The target is the fungal small ribosomal subunit protein uS19m: MTRSVWKGPFFVNFPNLKQAIERGIPIKTKVRACTILPSHVGAKFLIHNGKNYLPLAVTAEMVGHKLGEFAPTRVRFSYRQTKNK

The starting antibody Fv, its heavy (H:) and light (L:) chains each numbered sequentially: VH: EVQLVQSGAEVKKPGSSVKVSCKASGGSSSRYYISWVRQAPGQGLEWMGGIFSNIDKANYAQKFQGRVTITADESTSTAYMELSSLRSEDTAVYYCARIDLYTLILQDSWGQGTLVTVSS VL: NFMLTQPHSVSESPGKTVTISCTRSSGKIDRGFVYWYQQRPGSAPTTVIYRGDKLASGVPDRFSGSIDSSSNSASLTISGLKTEDEADYYCQSTDLSVKQKVFGGGTKLTVL

Structure prediction before any mutation:
């Protein structure tokens, strides 16, 4: 039995978000589970993927998705066929 | 810069389907967002829908819900739009527009367009 | 959904300035969501302004974009008008509530 259905979206308060968007200053973050909100549209993020920071400019279409969905790990982010072929 | 090449013009009969492709070349990223936009002769631009290359579910304009299917294949850097139950009013030029997600610029690139003519 | 209303056509002489409006019918217009496209006859659209006021790569700086909150509109302004600016211009924005892109009806710019 799992309780994952009851977890709501995870929100992060980014200090100076409006100023960062206005000035085009990238925001570094490791918080991959952050839900993208309308206030994030136009923001530039550098999102940690476990090894490097990957750039992302947030579009309106991304609202409701998580930041980590757009910062893949290298090969290990892709589907991996390890057995059961 | 990324160049988008679309499949060639098609002539279709009413009631049939058309599948238009949009292939990117020169891009370094495997992740992108593709919109499909059409333009009937003498008319304006009309958004049909779009998809993230890494997310199976597309978003569709309400007008086309149920008739359009948009897919993307990251391994070939190719996106597709299929429109079914064609009518004469579906005669238009169909464009793809792409944003690469790893850039810090939200400027899209457009394909050359694909003319689809629906006639008896 | 909201609508984006543009004038059907505008015209002006070479060297002059023209402004094309784009009025949002409901909800507040947001600079971060407004794009402007130029389409010459027989060609695909190209981006001229992104996110309300940002100039796209390769576009002359005589093109500019702005937002007027009081009229709930965006504007594309072209100064020093040239004959090559003759084209159709479209604004576009996004309805976040339903994740729908909305285009304006387009404006034919004639340079006489």
């Amino acid at each position: 039995m799992t309780r994952s259905v009851w977890k709501g979206p995870f929100f992060v308060n980014f200090p100076n978000l409006k100023q960062a968007i206005e000035r085009g200053i990238p925001i570094k973050t490791k918080v991959r589970a952050c839900t993208i909100l309308p206030s994030h549209v136009g923001a530039k993020f550098l999102i940690h993927n476990g090894k490097n920071y990957l750039p992302l400019a947030v579009t309106a279409e991304m609202v409701g998705h998580k930041l980590g969905e757009f910062a893949p790990t290298r090969v290990r982010f892709s589907y991996r066929q390890t057995k059961n072929k | 810069e990324v160049q988008l090449v679309q499949s060639g013009a098609e002539v279709k009969k009413p009631g049939s389907s058309v599948k238009v492709s949009c292939k990117a070349s020169g891009g370094s990223s495997s992740r992108y967002y593709i919109s499909w936009v059409r333009q009937a002769p003498g008319q304006g631009l009309e958004w049909m829908g779009g998809i993230f290359s890494n997310i199976d579910k597309a978003n569709y304009a309400q007008k086309f819900q149920g008739r359009v299917t948009i897919t993307a294949d990251e391994s070939t850097s190719t996106a597709y739009m299929e429109l079914s139950s064609l009518r004469s009013e579906d005669t238009a030029v169909y464009y793809c527009a792409r944003i690469d997600l790893y850039t810090l610029i939200l400027q899209d690139s457009w394909g050359q367009g694909t003319l689809v003519t629906v006639s008896s | 959904n909201f609508m984006l209303t543009q004038p059907h056509s505008v015209s002006e002489s070479p060297g002059k300035t023209v402004t094309i409006s784009c009025t949002r019918s409901s909800g507040k217009i947001d600079r971060g969501f407004v794009y402007w496209y130029q389409q010459r006859p027989g060609s695909a659209p190209t981006t001229v302004i992104y996110r309300g006021d940002k100039l796209a790569s390769g576009v002359p700086d005589r093109f500019s974009g702005s937002i007027d909150s009081s009229s709930n509109s965006a504007s594309l302004t072209i100064s020093g008008l040239k004959t090559e600016d003759e084209a159709d211009y479209y604004c576009q924005s996004t309805d976040l509530s339903v994740k729908q892109k909305v285009f304006g009806g387009g404006t034919k710019l004639t340079v006489l």

All structures and binding changes here are computed predictions, not measurements.

Q: In CDR-H3, H:Tyr102 rests against target Pro72. What follows from mutating H:tyrosine 102 to arginine?

A: Predicted binding is about the same, so the start remains the running best. The arginine only grazes target Pro55. Nearby, H:Leu101 gains a backbone hydrogen bond with target Ala57 while H:Leu104 leaves target Pro55, so gains and losses may cancel.

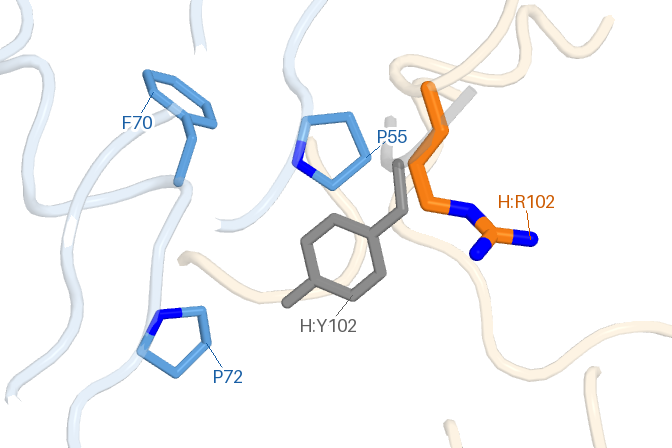
H:tyrosine 102 to arginine, with the old side chain gray, the new one orange, and target Pro55, Phe70 and Pro72 blue. Here and below, any dashes link polar atoms that lie close in one sampled model; only those that persist from model to model count as bonds in the text.

Q: L:Phe33, in CDR-L1, lies against target Val41 and Ala60. How does L:phenylalanine 33 to methionine fare?

A: Predicted binding hardly moves, and the phenylalanine stays. Methionine touches the same residues, suggesting that a flexible nonpolar chain can cover this patch as well as a ring.

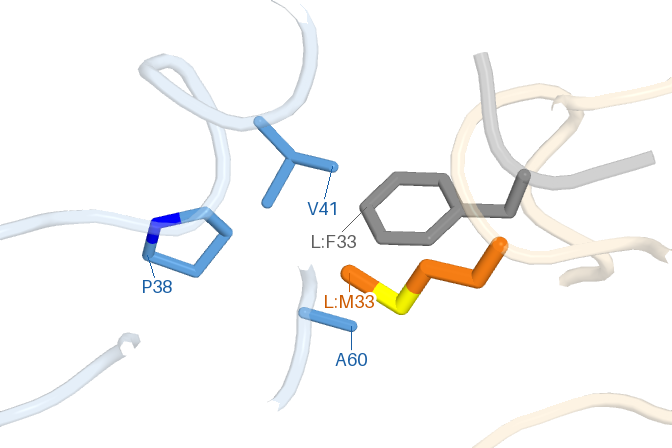
L:phenylalanine 33 to methionine, with target Pro38, Val41 and Ala60.

Q: H:Phe52, in CDR-H2, contacts target Glu61, Met62 and Phe70. What does H:phenylalanine 52 to leucine do?

A: It leaves predicted binding about level and is not kept. Leucine holds the same contacts, probably because it too is sizeable and hydrophobic. Among other shifts, H:Leu101 and L:Lys99 gain hydrogen bonds to the target backbone, while L:Arg51 loses its own.

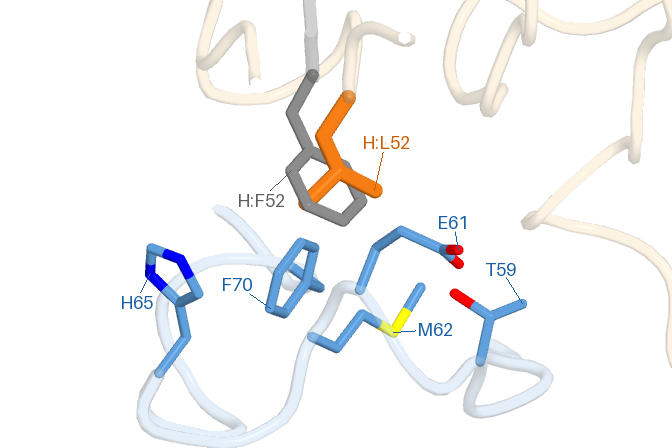
H:phenylalanine 52 to leucine, with target Glu61, Met62 and Phe70.

Q: H:tyrosine 102 to phenylalanine removes the hydroxyl from the ring beside target Pro72. What is the effect?

A: There is no clear change in predicted binding, and the running best stands. The ring now meets target Phe77, while L:Thr94 and L:Leu96 lose contact with target Ala60. One nonpolar arrangement seems to replace another of similar value.

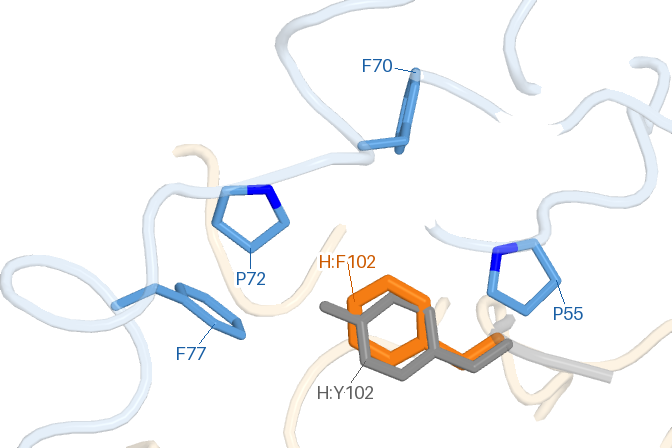
H:tyrosine 102 to phenylalanine, with target Pro55, Pro72 and Phe77.

Q: H:Asn54, in CDR-H2, hydrogen-bonds to the backbone of target Glu69. What happens with H:asparagine 54 to valine?

A: Predicted binding is stronger, and this variant becomes the running best. Valine gives up the hydrogen bond and settles against target Phe70. Covering that aromatic ring is plausibly worth more than a polar bond that competes with water.

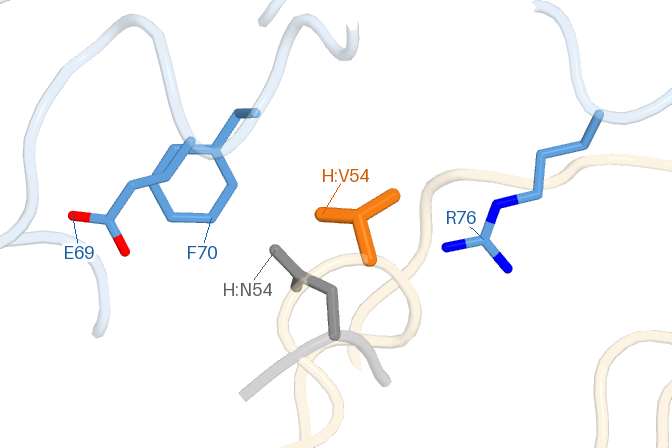
H:asparagine 54 to valine, with target Glu69, Phe70 and Arg76.

Q: In CDR-H1, H:Tyr33 leans on target Glu61. How does H:tyrosine 33 to aspartate compare with the running best?

A: Its predicted binding is weaker, so the tyrosine stays. Aspartate finds no lasting contact, probably because it is short and shares the glutamate's negative charge. New contacts elsewhere, including a salt bridge from H:Glu74 to target Arg76, do not compensate.

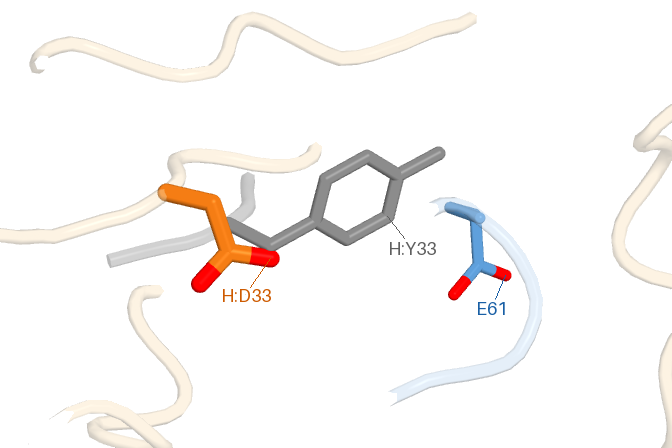
H:tyrosine 33 to aspartate, with target Glu61.

Q: L:phenylalanine 33 to tyrosine adds a hydroxyl to the ring covering target Val41 and Ala60. What results?

A: Predicted binding is much as before, and the mutation is set aside. Tyrosine keeps those contacts and hydrogen-bonds to the backbone of target Pro38, while L:Lys99 bonds to target His65. These bonds may only repay the cost of displacing water.

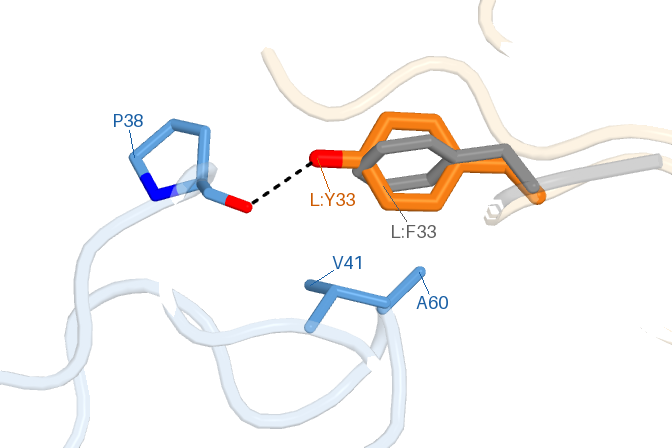
L:phenylalanine 33 to tyrosine, with target Pro38, Val41 and Ala60.

Q: The ring of H:Phe52 sits among target Glu61, Met62 and Phe70. What comes of H:phenylalanine 52 to aspartate?

A: Predicted binding is far weaker, and the variant is dropped. The complex cannot be modelled reliably, so no new contacts can be described. Losing the ring and placing a negative charge near target Glu61 are both likely costs.

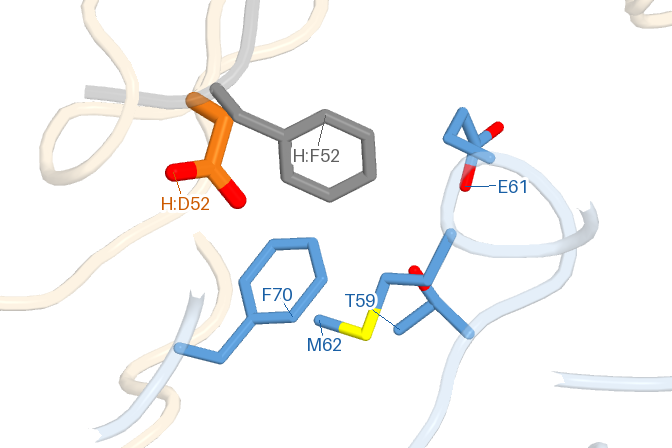
H:phenylalanine 52 to aspartate, with target Glu61, Met62 and Phe70.

Q: H:phenylalanine 52 to arginine puts a positive side chain in place of that same ring, next to target Glu61. How does it fare?

A: Predicted binding is again far weaker, and the phenylalanine stays. No dependable bound arrangement emerges. Since leucine is tolerated and neither charge is, the site probably needs a nonpolar partner for target Met62 and Phe70.

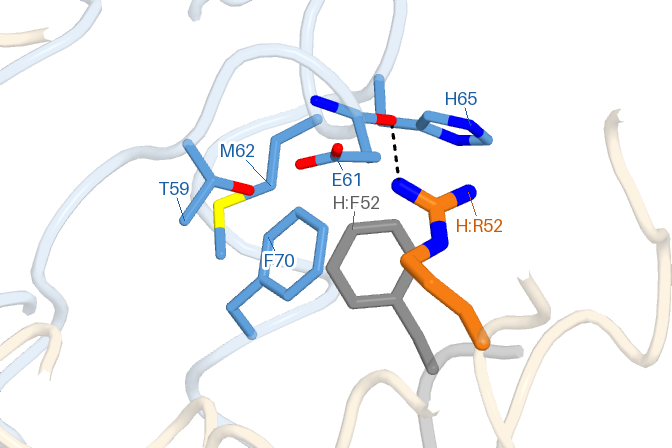
H:phenylalanine 52 to arginine, with target Glu61, Met62, His65 and Phe70.

Q: In the running best, L:Leu96 of CDR-L3 touches target Pro38, Ala60 and Val63. What does L:leucine 96 to phenylalanine bring?

A: Predicted binding is essentially unchanged, so leucine is retained. The ring reaches target Pro38 and Val63 but not Ala60. H:Leu106 leaves target Ala57, and L:Lys99 loses its hydrogen bond to target Val63. The extra bulk seems to fit without adding anything useful.

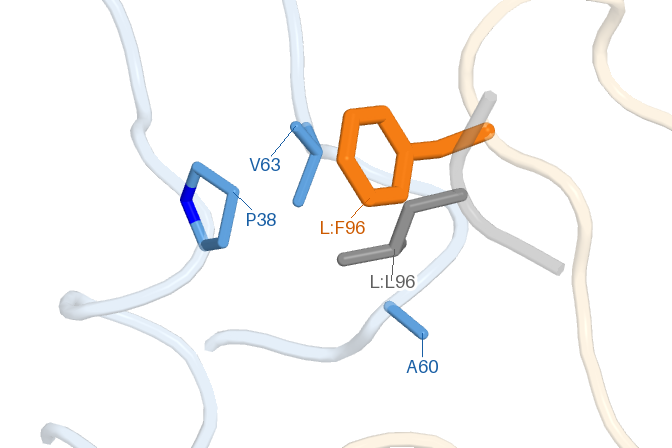
L:leucine 96 to phenylalanine, with target Pro38, Ala60 and Val63.

Q: H:Leu104, in CDR-H3, now lies along target Lys44, Leu56 and Ala57. What about H:leucine 104 to glutamate?

A: The variant is about even in predicted binding and is not adopted. Glutamate merely brushes target Lys44, forming no salt bridge, while L:Lys99 gains a hydrogen bond to target His65. The leucine's contacts may contribute little.

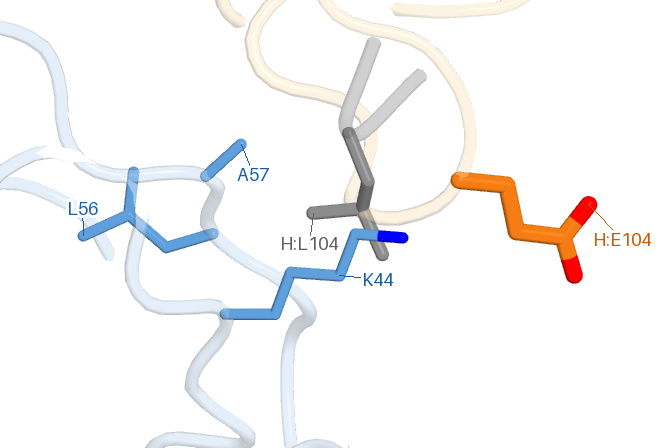
H:leucine 104 to glutamate, with target Lys44, Leu56 and Ala57.

Q: In the running best, H:Tyr102 rests on target Pro55. What is the effect of H:tyrosine 102 to threonine?

A: Stronger predicted binding makes this the running best. Threonine only skims target Lys44 and Pro55, but H:Arg31 now meets target Leu54 and H:Leu104 meets target Gly24. The benefit may be indirect, with a smaller residue letting other side chains settle closer.

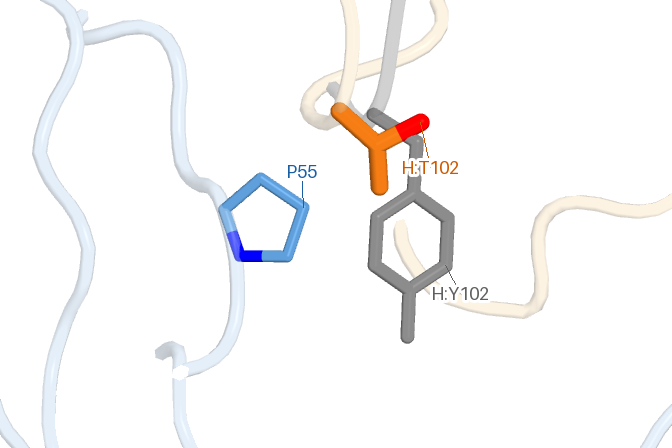
H:tyrosine 102 to threonine, with target Pro55.

Q: L:Thr94, in CDR-L3, scarcely reaches target Ala60 and Glu61. What follows from L:threonine 94 to tyrosine?

A: Predicted binding is stronger, and the mutation joins H:Val54 and H:Thr102 in the running best. Tyrosine presses against both target residues, probably filling space that threonine leaves open.

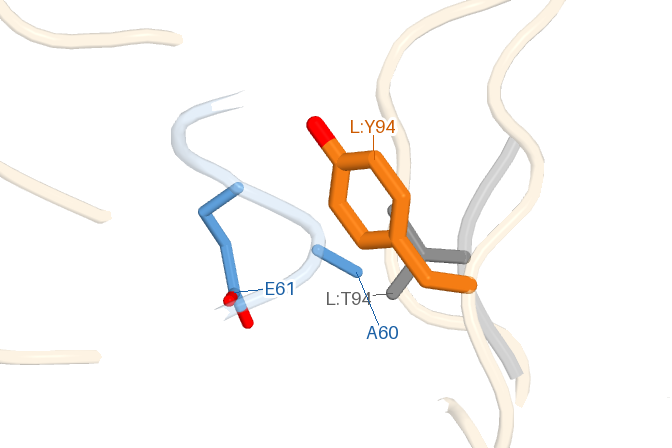
L:threonine 94 to tyrosine, with target Ala60 and Glu61.

Q: H:Thr102 makes only glancing contact with target Pro55. What happens with H:threonine 102 to leucine?

A: The result is weaker predicted binding, so threonine stays. Leucine does sit against target Pro55, L:Phe33 gains target Pro38, and H:Glu74 forms a salt bridge with target Arg76. These contacts do not explain the loss, though the results for tyrosine, phenylalanine and arginine also fit a preference for a small residue here.

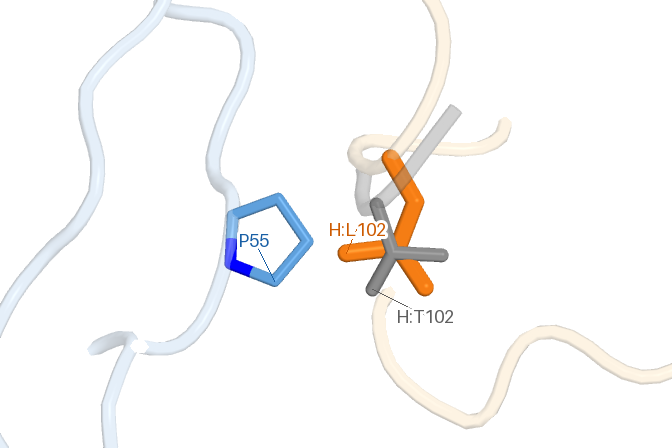
H:threonine 102 to leucine, with target Pro55.

Q: H:Val54 sits against target Phe70. How does H:valine 54 to tyrosine compare?

A: Predicted binding is weaker, and valine is kept. Tyrosine contacts target Phe70 and Pro72 and hydrogen-bonds to the former's backbone, while H:Lys57 gains a salt bridge with target Glu69. However, H:Ile55 loses its packing against target His65, as does L:Lys101 against target Glu61. The large ring may disturb the fit elsewhere.

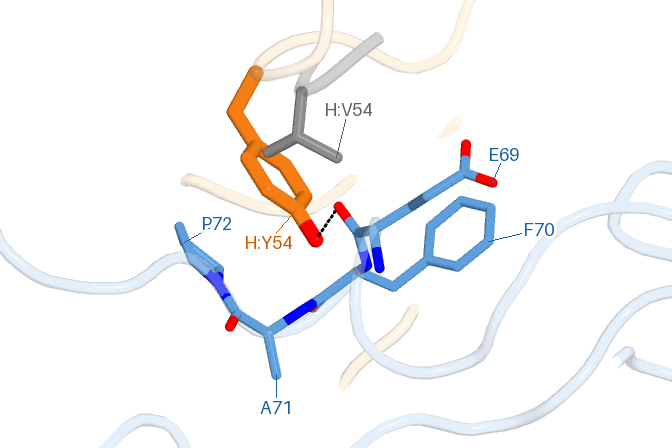
H:valine 54 to tyrosine, with target Glu69, Phe70 and Pro72.

Q: L:Leu96 now touches target Pro38 and Val63. What does L:leucine 96 to tyrosine do?

A: Predicted binding holds roughly steady, and the running best stands. Tyrosine keeps the same partners, and L:Phe33 gains contact with target Pro38. As with phenylalanine, a ring seems to offer nothing beyond what leucine supplies.

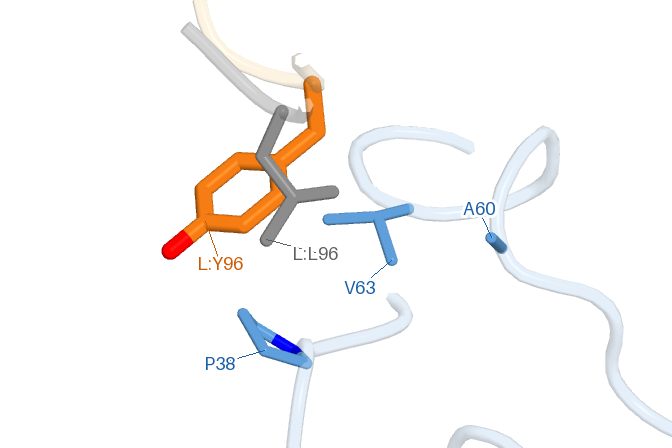
L:leucine 96 to tyrosine, with target Pro38, Ala60 and Val63.

Q: H:Phe52 still contacts target Glu61, Met62 and Phe70. What comes of H:phenylalanine 52 to isoleucine?

A: This variant has weaker predicted binding and is not kept. Isoleucine touches target Glu61 and Phe70 but misses Met62, and L:Lys101 loses its packing against target Glu61. Leucine, tried in the starting design, does reach target Met62, so shape probably matters alongside hydrophobicity: isoleucine branches closer to the backbone.

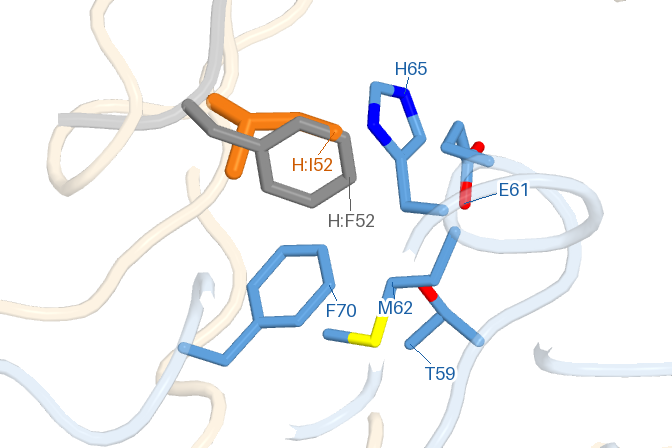
H:phenylalanine 52 to isoleucine, with target Glu61, Met62 and Phe70.

The best design overall combines H:asparagine 54 to valine, H:tyrosine 102 to threonine and L:threonine 94 to tyrosine. Its predicted binding is far stronger than the start's, and its interface is modelled with confidence.

Its sequence is: VH: EVQLVQSGAEVKKPGSSVKVSCKASGGSSSRYYISWVRQAPGQGLEWMGGIFSVIDKANYAQKFQGRVTITADESTSTAYMELSSLRSEDTAVYYCARIDLTTLILQDSWGQGTLVTVSS VL: NFMLTQPHSVSESPGKTVTISCTRSSGKIDRGFVYWYQQRPGSAPTTVIYRGDKLASGVPDRFSGSIDSSSNSASLTISGLKTEDEADYYCQSYDLSVKQKVFGGGTKLTVL

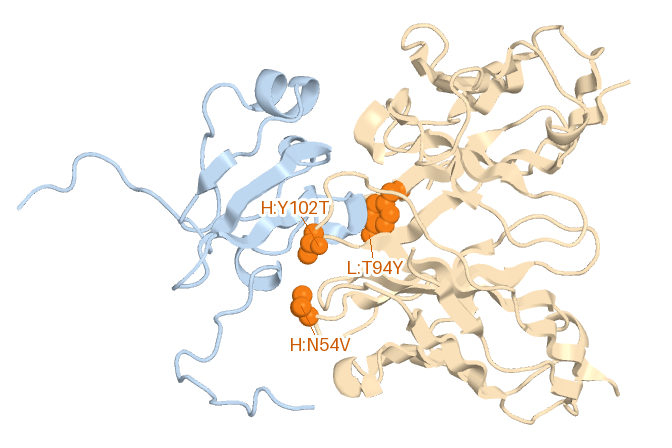
The whole final complex, with the target pale blue, the binder pale orange, and side chains that differ from the start as orange spheres.

Against this target, the predictions favor well-fitted nonpolar side chains over target Met62 and Phe70. That means phenylalanine at H:52, with leucine a possible substitute, and a compact valine at H:54 beside H:Ile55. Around target Ala60 and Glu61, they favor tyrosines at H:33 and L:94. At H:102, small threonine does best despite making little contact.

The modelled interface also includes a salt bridge from L:Lys101 to target Glu61 and hydrogen bonds from H:Arg31, H:Leu101 and L:Arg51 to the target backbone, though no variant tests these residues. Positions L:33 and L:96 accept several large, mostly nonpolar side chains, and H:104 accepts leucine or glutamate.

The predictions argue most strongly against a charge at H:52. They also disfavor isoleucine there, aspartate at H:33, tyrosine at H:54 and bulky residues at H:102. Extra hydrogen bonds or salt bridges do not by themselves signal stronger predicted binding.